# Mutating a nanobody against an anti-sigma factor antagonist

The target is an anti-sigma factor antagonist from Streptosporangiaceae: MVPPDDTAFEVVLGEPGECTVVHIHGAFDWVTSPPLKANVERLWDSLRGGCLVLDLGPMSFCDSTGVGTLIELLNGCRERGVRLVLAAPPAYLRGMLTTTGLIELFEVTETVEQALQGSAGGEAGAGHPSPSR

The starting nanobody, numbered sequentially rather than by an antibody scheme: QVQLVETGGGLVQAGGSLRLSCAASGNLSGINLMGWFRQAPGKQRELVAAIFRGGSTKYADSVKGRFTISRDNTKGSVYLQMNSLKPEDTAVYYCAALDLSGGGGLNMYWGRGTQVTVSS

Backbone model:
């Protein structure tokens, strides 16, 4: 299935043990979330022990199907020891997640750069446990 | 459809314990996550603890080390063991189940809630 508009997602693979970043552009809904989920699912073996960053900054819209996909990805990541981070969620999504209490299920950062600092394991940025490589 | 029924709430003194139970019925095959939320007067509903289909758990920071969520694998029932209770744990506690089987939707089912009151 191909998204019907200028909506796209872009996967930037990290090296083994580093983060993979998925940039979500445009709408994240019942049309666009299944292809994204399928792409991430093909990557489970390469993501093992690493992290997945979902860049939500360019996202213009997210409905309940999109939120459901975020939860499914979270469960998949937790089953596989992959750290999931939501980067730059738009205020409407953060508000919705906060109001329902679901936001506490997720690790959230304001920028992709912050998410990567927590995962890279550098001298100054090791704020989170990460797999040893 | 999923129906959730909480039991086990009540009045307890600070430092005491309670165990909440959530009986789930209906079609549970699509349930990805079950958990406990709470709402104190004048506050928004907040997550207390969740258990995912794969068995991993998540806790709010305020309850870590004191509360334990568990699941009966055969029944799908969910429990919250609450130890070392504090007055700030006073709230209505809700069982919730998140069903993702609908192919395009997020269905969050809630119980009626059970009152937990912790007196000093």
């Amino acid at each position: 299935m191909v998204p019907p508009d200028d909506t796209a997602f872009e996967v930037v693979l990290g090296e083994p043990g580093e983060c993979t970043v998925v940039h979500i552009h445009g709408a994240f809904d019942w049309v666009t979330s299944p292809p994204l989920k399928a792409n991430v699912e093909r990557l489970w073996d390469s993501l093992r022990g690493g992290c997945l960053v979902l860049d939500l900054g360019p996202m213009s819209f997210c409905d309940s199907t999109g939120v459901g996909t975020l939860i499914e990805l979270l469960n998949g990541c937790r089953e596989r020891g992959v750290r999931l981070v939501l980067a730059a969620p738009p205020a409407y999504l953060r508000g919705m997640l906060t109001t329902t209490g679901l936001i506490e299920l997720f690790e959230v950062t304001e920028t992709v750069e912050q998410a990567l600092q927590g995962s890279a394991g550098g001298e100054a940025g090791a704020g989170h446990p990460s797999p040893s490589r | 459809q999923v129906q959730l029924v909480e039991t086990g709430g009540g009045l307890v003194q600070a430092g005491g314990s309670l165990r909440l139970s959530c009986a789930a019925s209906g079609n549970l095959s699509g349930i990805n996550l079950m958990g406990w939320f709470r709402q104190a007067p004048g506050k928004q509903r907040e997550l207390v603890a969740a258990i995912f289909r794969g068995g991993s758990t998540k806790y709010a920071d305020s309850v870590k080390g004191r509360f334990t969520i568990s699941r009966d694998n055969t029944k799908g029932s969910v429990y919250l063991q609450m130890n070392s209770l504090k007055p700030e744990d006073t709230a209505v506690y809700y069982c919730a189940a998140l069903d993702l089987s609908g192919g395009g939707g997020l269905n969050m089912y809630w119980g009626r809630g059970t009152q937990v009151t912790v007196s000093s």

Every structure and every shift in binding described here is a computed prediction, unconfirmed by measurement.

## The CDR loops and the target's helices

The first mutant puts phenylalanine in place of Leu33 and asparagine in place of Phe52, and is predicted to fall far behind the template, our best design so far and for now the starting nanobody. In the template, Leu33 in CDR1 rests on the target's Leu105, while Phe52 in CDR2 lies against its Leu74, Asn75 and Arg78. The mutant cannot be placed reliably on the target. A small amide is probably a poor substitute for that broad ring, though either mutation could be responsible.

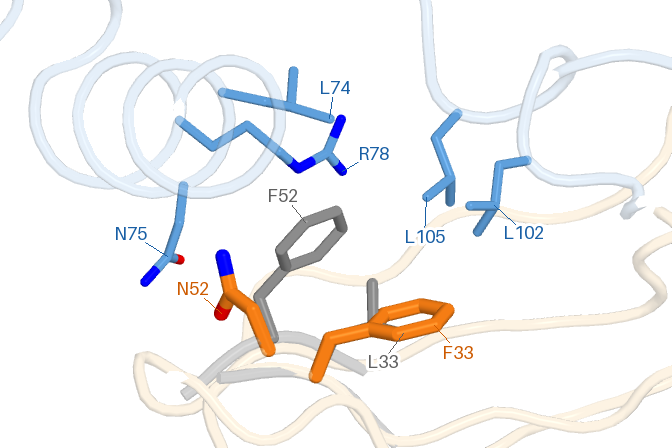
Asn52 and Phe33 laid onto the template's pose near the target's Leu74, Arg78 and Leu105, with old side chains gray, new ones orange and target residues blue. Here and below, any dashes link polar atoms that lie close in one sampled model; the text follows the consensus of the predictions, so the two can differ.

With leucine in place of Lys58 and isoleucine in place of Leu106, affinity is estimated to be lower than the template's. Lys58 in CDR2 leans on the target's Leu105, and Leu106 in CDR3 covers its Ser64 and Val67. Both replacements are hydrophobic, but their shapes may fit less well. No dependable pose emerges to show which matters.

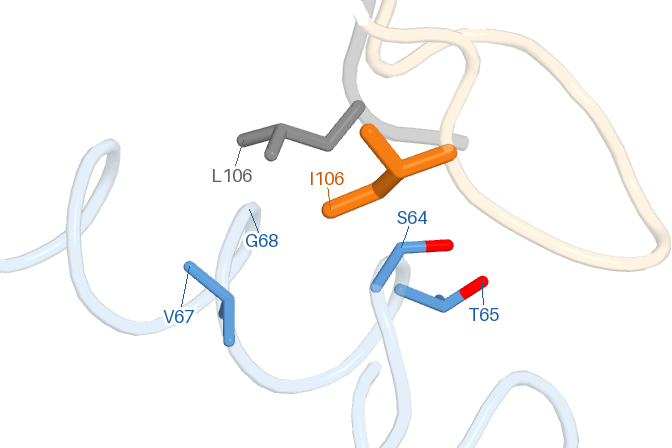
Isoleucine in place of Leu106, beside the target's Ser64 and Val67.

After asparagine goes in place of both Phe52 and Arg53, predicted affinity is much lower, and the binding geometry is unresolved. Arg53 in CDR2 only grazes the target's Asn75 in the template, whereas Phe52 spans Leu74, Asn75 and Arg78. This second loss of the ring casts suspicion on position 52 without isolating it.

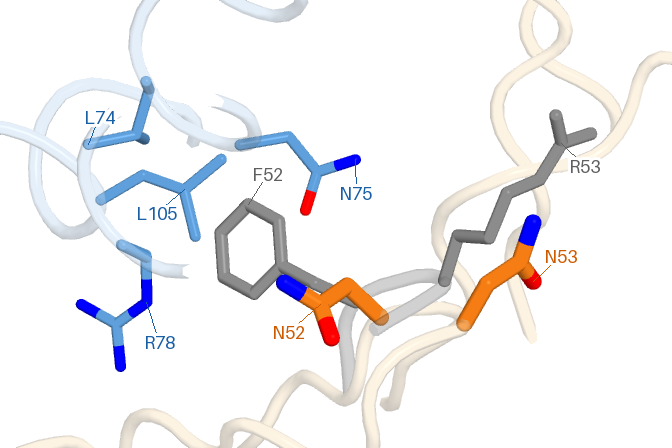
Asn52 and Asn53 laid onto the template's pose, near the target's Leu74, Asn75 and Arg78.

The computed outcome for glycine in place of Ala50 and valine in place of Leu106 is a loss against the template. Ala50 in CDR2 just reaches the target's Leu105, and Leu106 sits on its Ser64 and Val67. Both mutations remove carbon, which could loosen the packing, but the mutant's pose is too uncertain to tell.

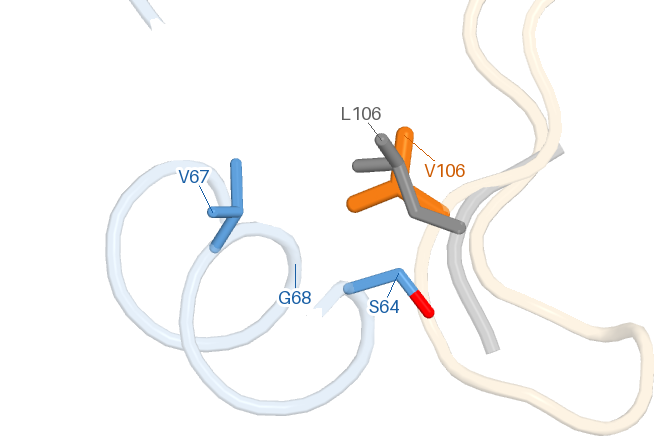
Valine in place of Leu106, with the target's Ser64, Val67 and Gly68.

Phenylalanine in place of Leu100, again with valine in place of Leu106, is a predicted setback. Leu100 in CDR3 lies across the target's Gly68, Ile71 and Glu72. Glycine leaves a shallow hollow on a helix, which may suit leucine better than a rigid ring. With no trustworthy pose, the shortened side chain at 106 is just as plausible a cause.

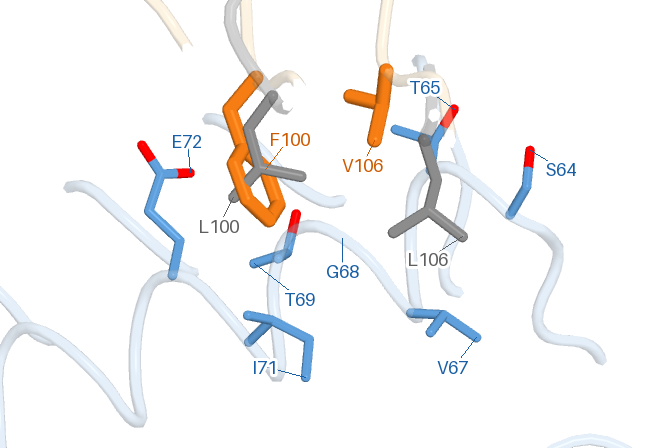
Phe100 and Val106 beside the target's Ser64, Val67, Gly68, Ile71 and Glu72.

Relative to the template, leucine in place of Ala50 and tryptophan in place of Leu100 weaken the modelled association. Both add bulk, one near the target's Leu105 and the other over its Gly68, Ile71 and Glu72. Crowding is a reasonable guess, since the mutant finds no convincing fit.

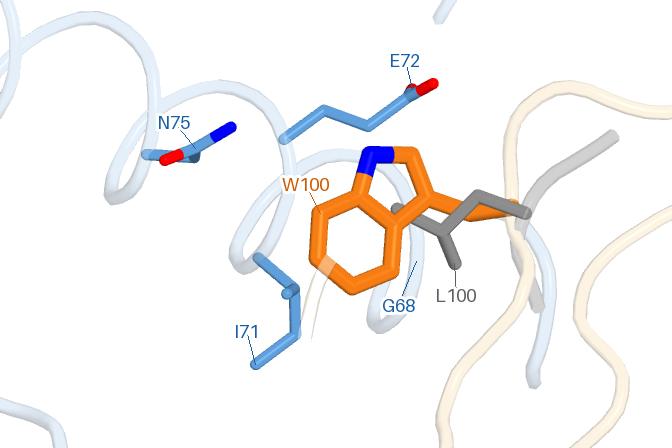
Trp100 laid onto the template's pose, next to the target's Gly68, Ile71 and Glu72.

## Around Ile71, Asn75 and Glu79 of the target

A mutant with aspartate in place of Gly54 and valine in place of Leu98 is predicted to outperform the template. Gly54 in CDR2 only brushes the target's Asn75 and Glu79, while Asp54 settles against Glu79. In CDR3, Val98 keeps little of leucine's contact with the target's Ile71. Elsewhere, Leu106 gains the target's Gly68 and Phe52 loses Asn75. An acid beside an acid and a thinner hydrophobic contact do not readily explain the gain. This mutant becomes the template.

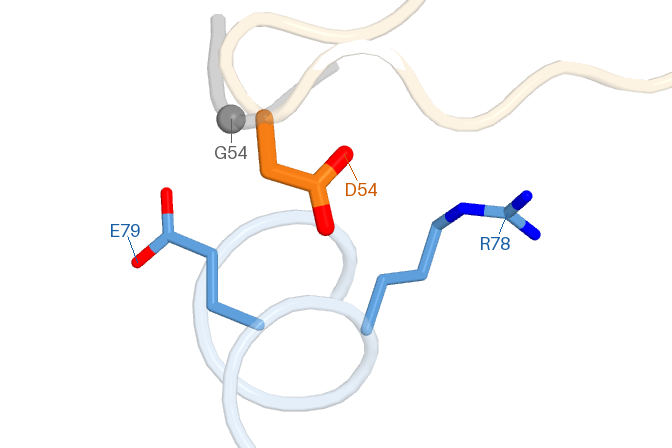
Aspartate in place of Gly54, near the target's Arg78 and Glu79.

With tyrosine in place of Leu33 and leucine in place of Gly103, estimated affinity is far below the template's, and no reliable pose is found. Gly103 in CDR3 has no lasting target contact, though its flexibility may matter to the loop. Leu33 meets the target's Leu105, and as with phenylalanine earlier, a ring may be too bulky there.

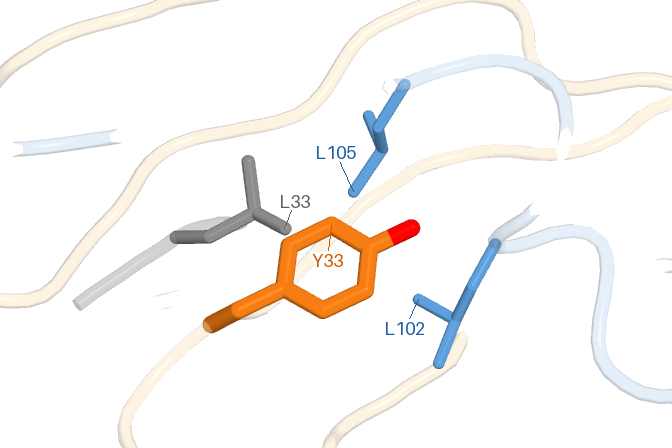
Tyrosine in place of Leu33, beside the target's Leu102 and Leu105.

After phenylalanine goes in place of Ser29 and glutamine in place of Asn32, both in CDR1, predicted affinity is higher. Position 29 makes no sustained target contact either way. Asn32 hardly reaches the target's Asn75, but Gln32, one carbon longer, forms hydrogen bonds with it, including one involving backbone. It also packs against the target's Ile71, which Leu100 relinquishes. That extra reach is the likeliest explanation, and both mutations join the template.

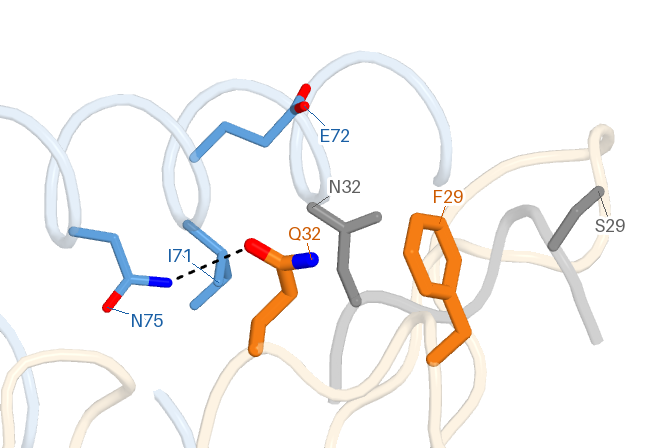
Gln32 and Phe29, shown with the target's Ile71, Glu72 and Asn75.

The computed outcome for asparagine in place of Gly30 in CDR1 and serine in place of Gly102 in CDR3 is a gain. Neither position holds a steady contact with the target before or after, so contacts offer no explanation. Replacing glycines may restrain the loops in a useful shape. Both mutations are carried forward.

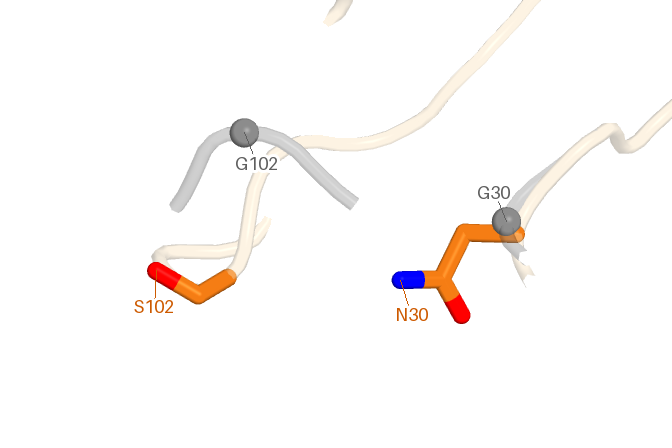
Asparagine in place of Gly30 and serine in place of Gly102, with no target residue near enough to draw.

Tryptophan in place of Asp54, with glutamate in place of Gly104, is a large predicted setback. Trp54 keeps the packing on the target's Glu79 and adds a hydrogen bond to it. In CDR3, Gly104 only skims the target's Ser64, Thr65 and Gly68, while its replacement makes a backbone hydrogen bond with Ser64. However, the binder's Arg53, which by now packs on Asn75 and forms a salt bridge with Glu79, loses both contacts. They may be worth more than the new bonds.

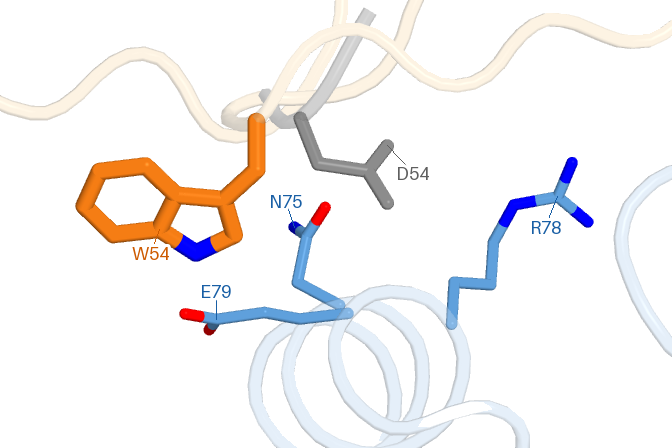
Tryptophan in place of Asp54, with the target's Asn75, Arg78 and Glu79.

Tyrosine in place of Gln32 and serine in place of Gly105 greatly weaken the modelled association, leaving the pose undetermined. A stiff phenol is unlikely to reproduce glutamine's hydrogen bonds with the target's Asn75. Gly105 in CDR3 has only slight contact with the target's Ser64 and Thr65, but the loop may need a glycine to turn there.

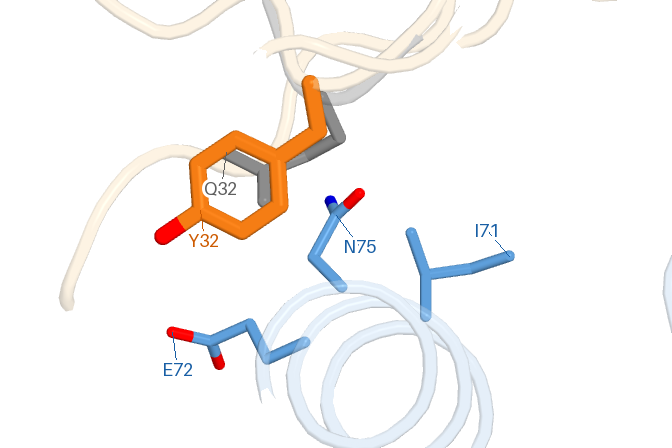
Tyr32 laid onto the template's pose, near the target's Ile71, Glu72 and Asn75.

## The target's Leu102 patch and the surrounding helices

A mutant with phenylalanine in place of Val98 and serine in place of Gly103 is predicted to outperform the template. Val98 by now rests on the target's Ile71, whereas Phe98 reaches its Leu102 instead. Position 103 stays in faint contact with the target's Thr65. The framework's Trp110 gains the target's Thr100, though Asp54 now sits close to the like charge of Glu79. Better coverage of the hydrophobic patch probably explains the gain, and this mutant is the new template.

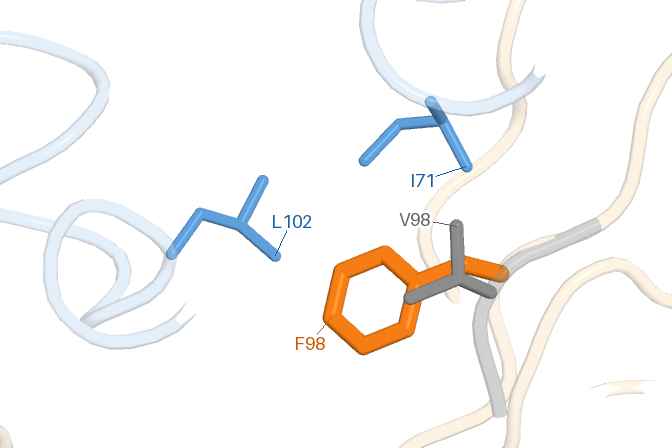
Phenylalanine in place of Val98, with the target's Ile71 and Leu102.

With glutamate in place of Leu33 and histidine in place of Gly105, affinity is estimated to be far lower than the template's. Leu33 now touches both Ile71 and Leu105 of the target, a greasy setting in which a buried charge should be costly. Histidine also adds bulk near the target's Ser64 and Thr65. No credible pose is available to separate these effects.

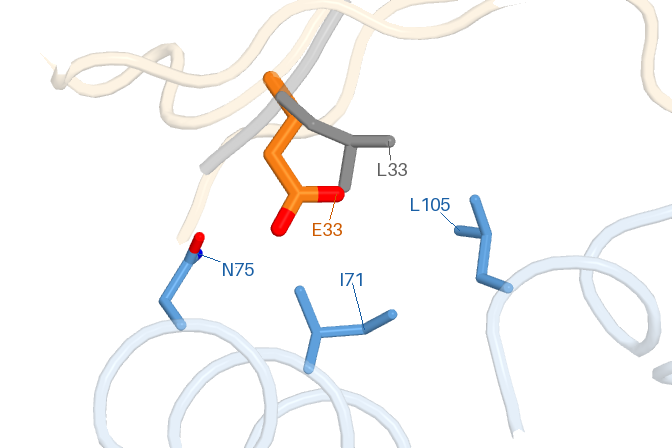
Glu33 laid onto the template's pose, near the target's Ile71, Asn75 and Leu105.

After asparagine goes in place of Asp54 and isoleucine in place of Leu106, predicted affinity is lower. Asn54 still packs on the target's Glu79, without the charge repulsion. Ile106 keeps leucine's backbone-to-backbone hydrogen bond with the target's Ser64 and its contact with Ile71, and adds packing on Ser64 and Val67. These local changes look helpful and do not explain the result, although the binder's Trp110 does lose the target's Thr100.

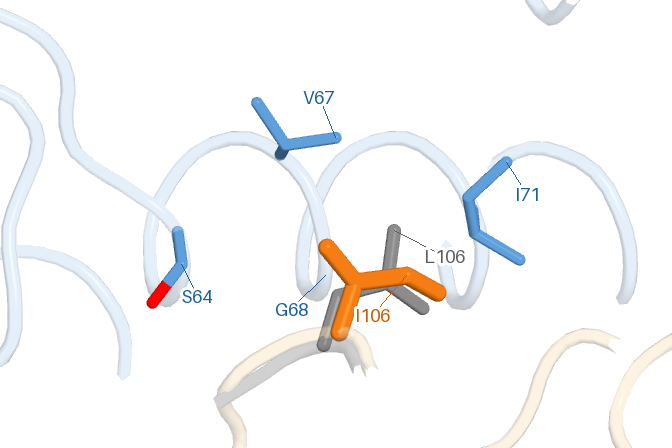
Isoleucine in place of Leu106, with the target's Ser64, Val67 and Ile71.

The computed outcome for histidine in place of Gln32 and serine in place of Phe52 is a heavy loss, with no clear pose. Histidine can form hydrogen bonds, but probably lacks glutamine's flexible reach to the target's Ile71 and Asn75. Serine is far too small to cover the target's Leu74 and Arg78 as phenylalanine does.

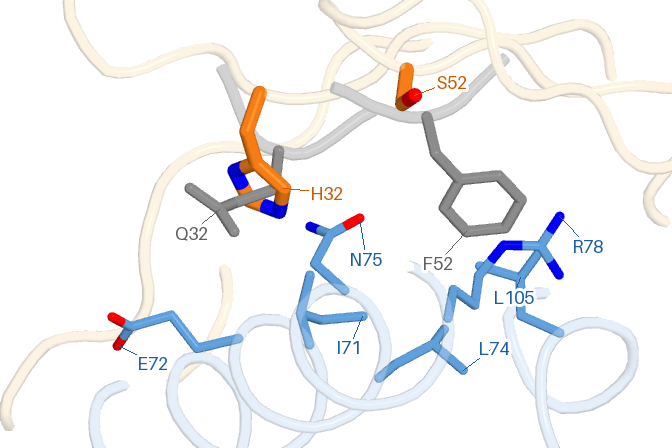
His32 and Ser52 laid onto the template's pose, near the target's Ile71, Leu74, Asn75 and Arg78.

Serine in place of Arg53, with glycine back in place of Ser102, is a major predicted setback. Ser53 gives up the salt bridge to the target's Glu79 and scarcely reaches Asn75. Binder position 102 still has no steady contact. Asp54 is no longer close to Glu79's charge, but the binder's Met108 loses the target's Leu102. As in the Trp54 mutant, the missing salt bridge is a likely cause, though the reversion also undoes part of an earlier gain.

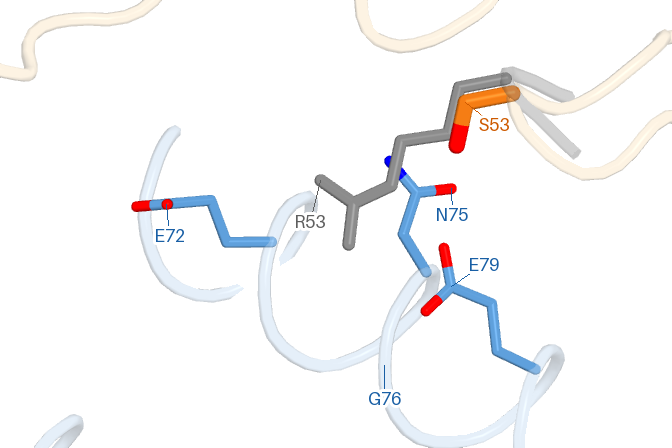
Serine in place of Arg53, with the target's Asn75 and Glu79.

Asparagine in place of Gln32 and leucine in place of Phe98, both starting residues, sharply weaken the modelled association. Asn32 retains only the backbone hydrogen bond with the target's Asn75 and loses Ile71. Leu98 touches both Ile71 and Leu102 of the target, but the binder's Leu33 loses Ile71 and Trp110 loses Thr100, while Asp54's charge clash with Glu79 fades. The longer amide and the ring may both help seat their neighbors.

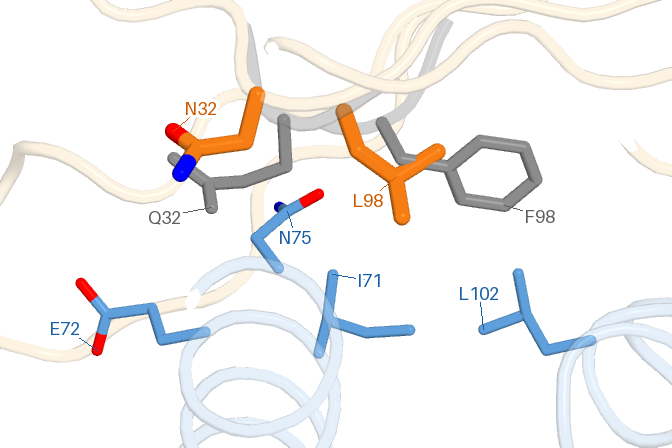
Asn32 and Leu98, with the target's Ile71, Asn75 and Leu102.

## What this target wants from a binder

The best design overall is the mutant that introduced Phe98 and Ser103. It also carries Phe29, Asn30, Gln32, Asp54 and Ser102, has a confidently modelled interface, and is predicted to bind far better than the starting nanobody.

Its sequence: QVQLVETGGGLVQAGGSLRLSCAASGNLFNIQLMGWFRQAPGKQRELVAAIFRDGSTKYADSVKGRFTISRDNTKGSVYLQMNSLKPEDTAVYYCAAFDLSSSGGLNMYWGRGTQVTVSS

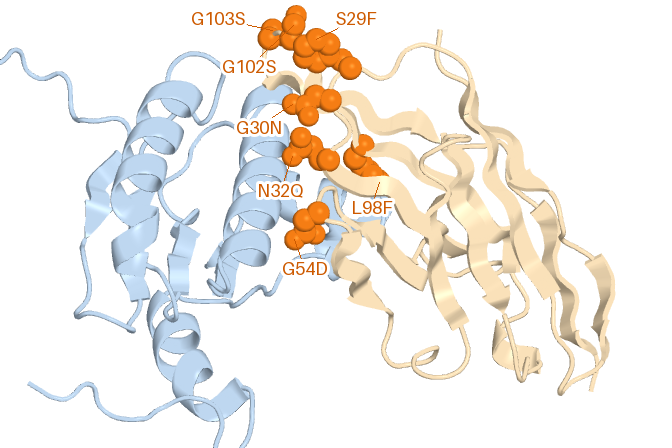
The final complex, with the target pale blue, the binder pale orange and side chains that differ from the start as orange spheres.

The predictions favor hydrophobic side chains of the right shape over the target's Ile71, Leu102 and Leu105, supplied by the binder's Leu33, Phe98, Leu106 and Met108. Phe52 covers the target's Leu74 and Arg78, and Leu100 its Gly68 and Glu72. The framework extends this surface, with Phe37 on the target's Gly101, Leu47 on its Glu104 and Leu105, and Arg45 and Trp110 on its Thr100.

Along the polar edge, they favor long side chains: glutamine at 32 to hydrogen-bond with the target's Asn75, and arginine at 53 to pair with its Glu79. The binder's Ser56 and the backbone of Thr57 hold the target's Arg78.

They disfavor rings or a negative charge at binder position 33, small polar residues at 52 and 53, a shorter amide or a ring at 32, rings at 100, beta-branched residues at 106, and serine or histidine in place of Gly105. Every mutation was tried with a partner, so these preferences are inferences. A new contact is best judged alongside what the rest of the interface loses.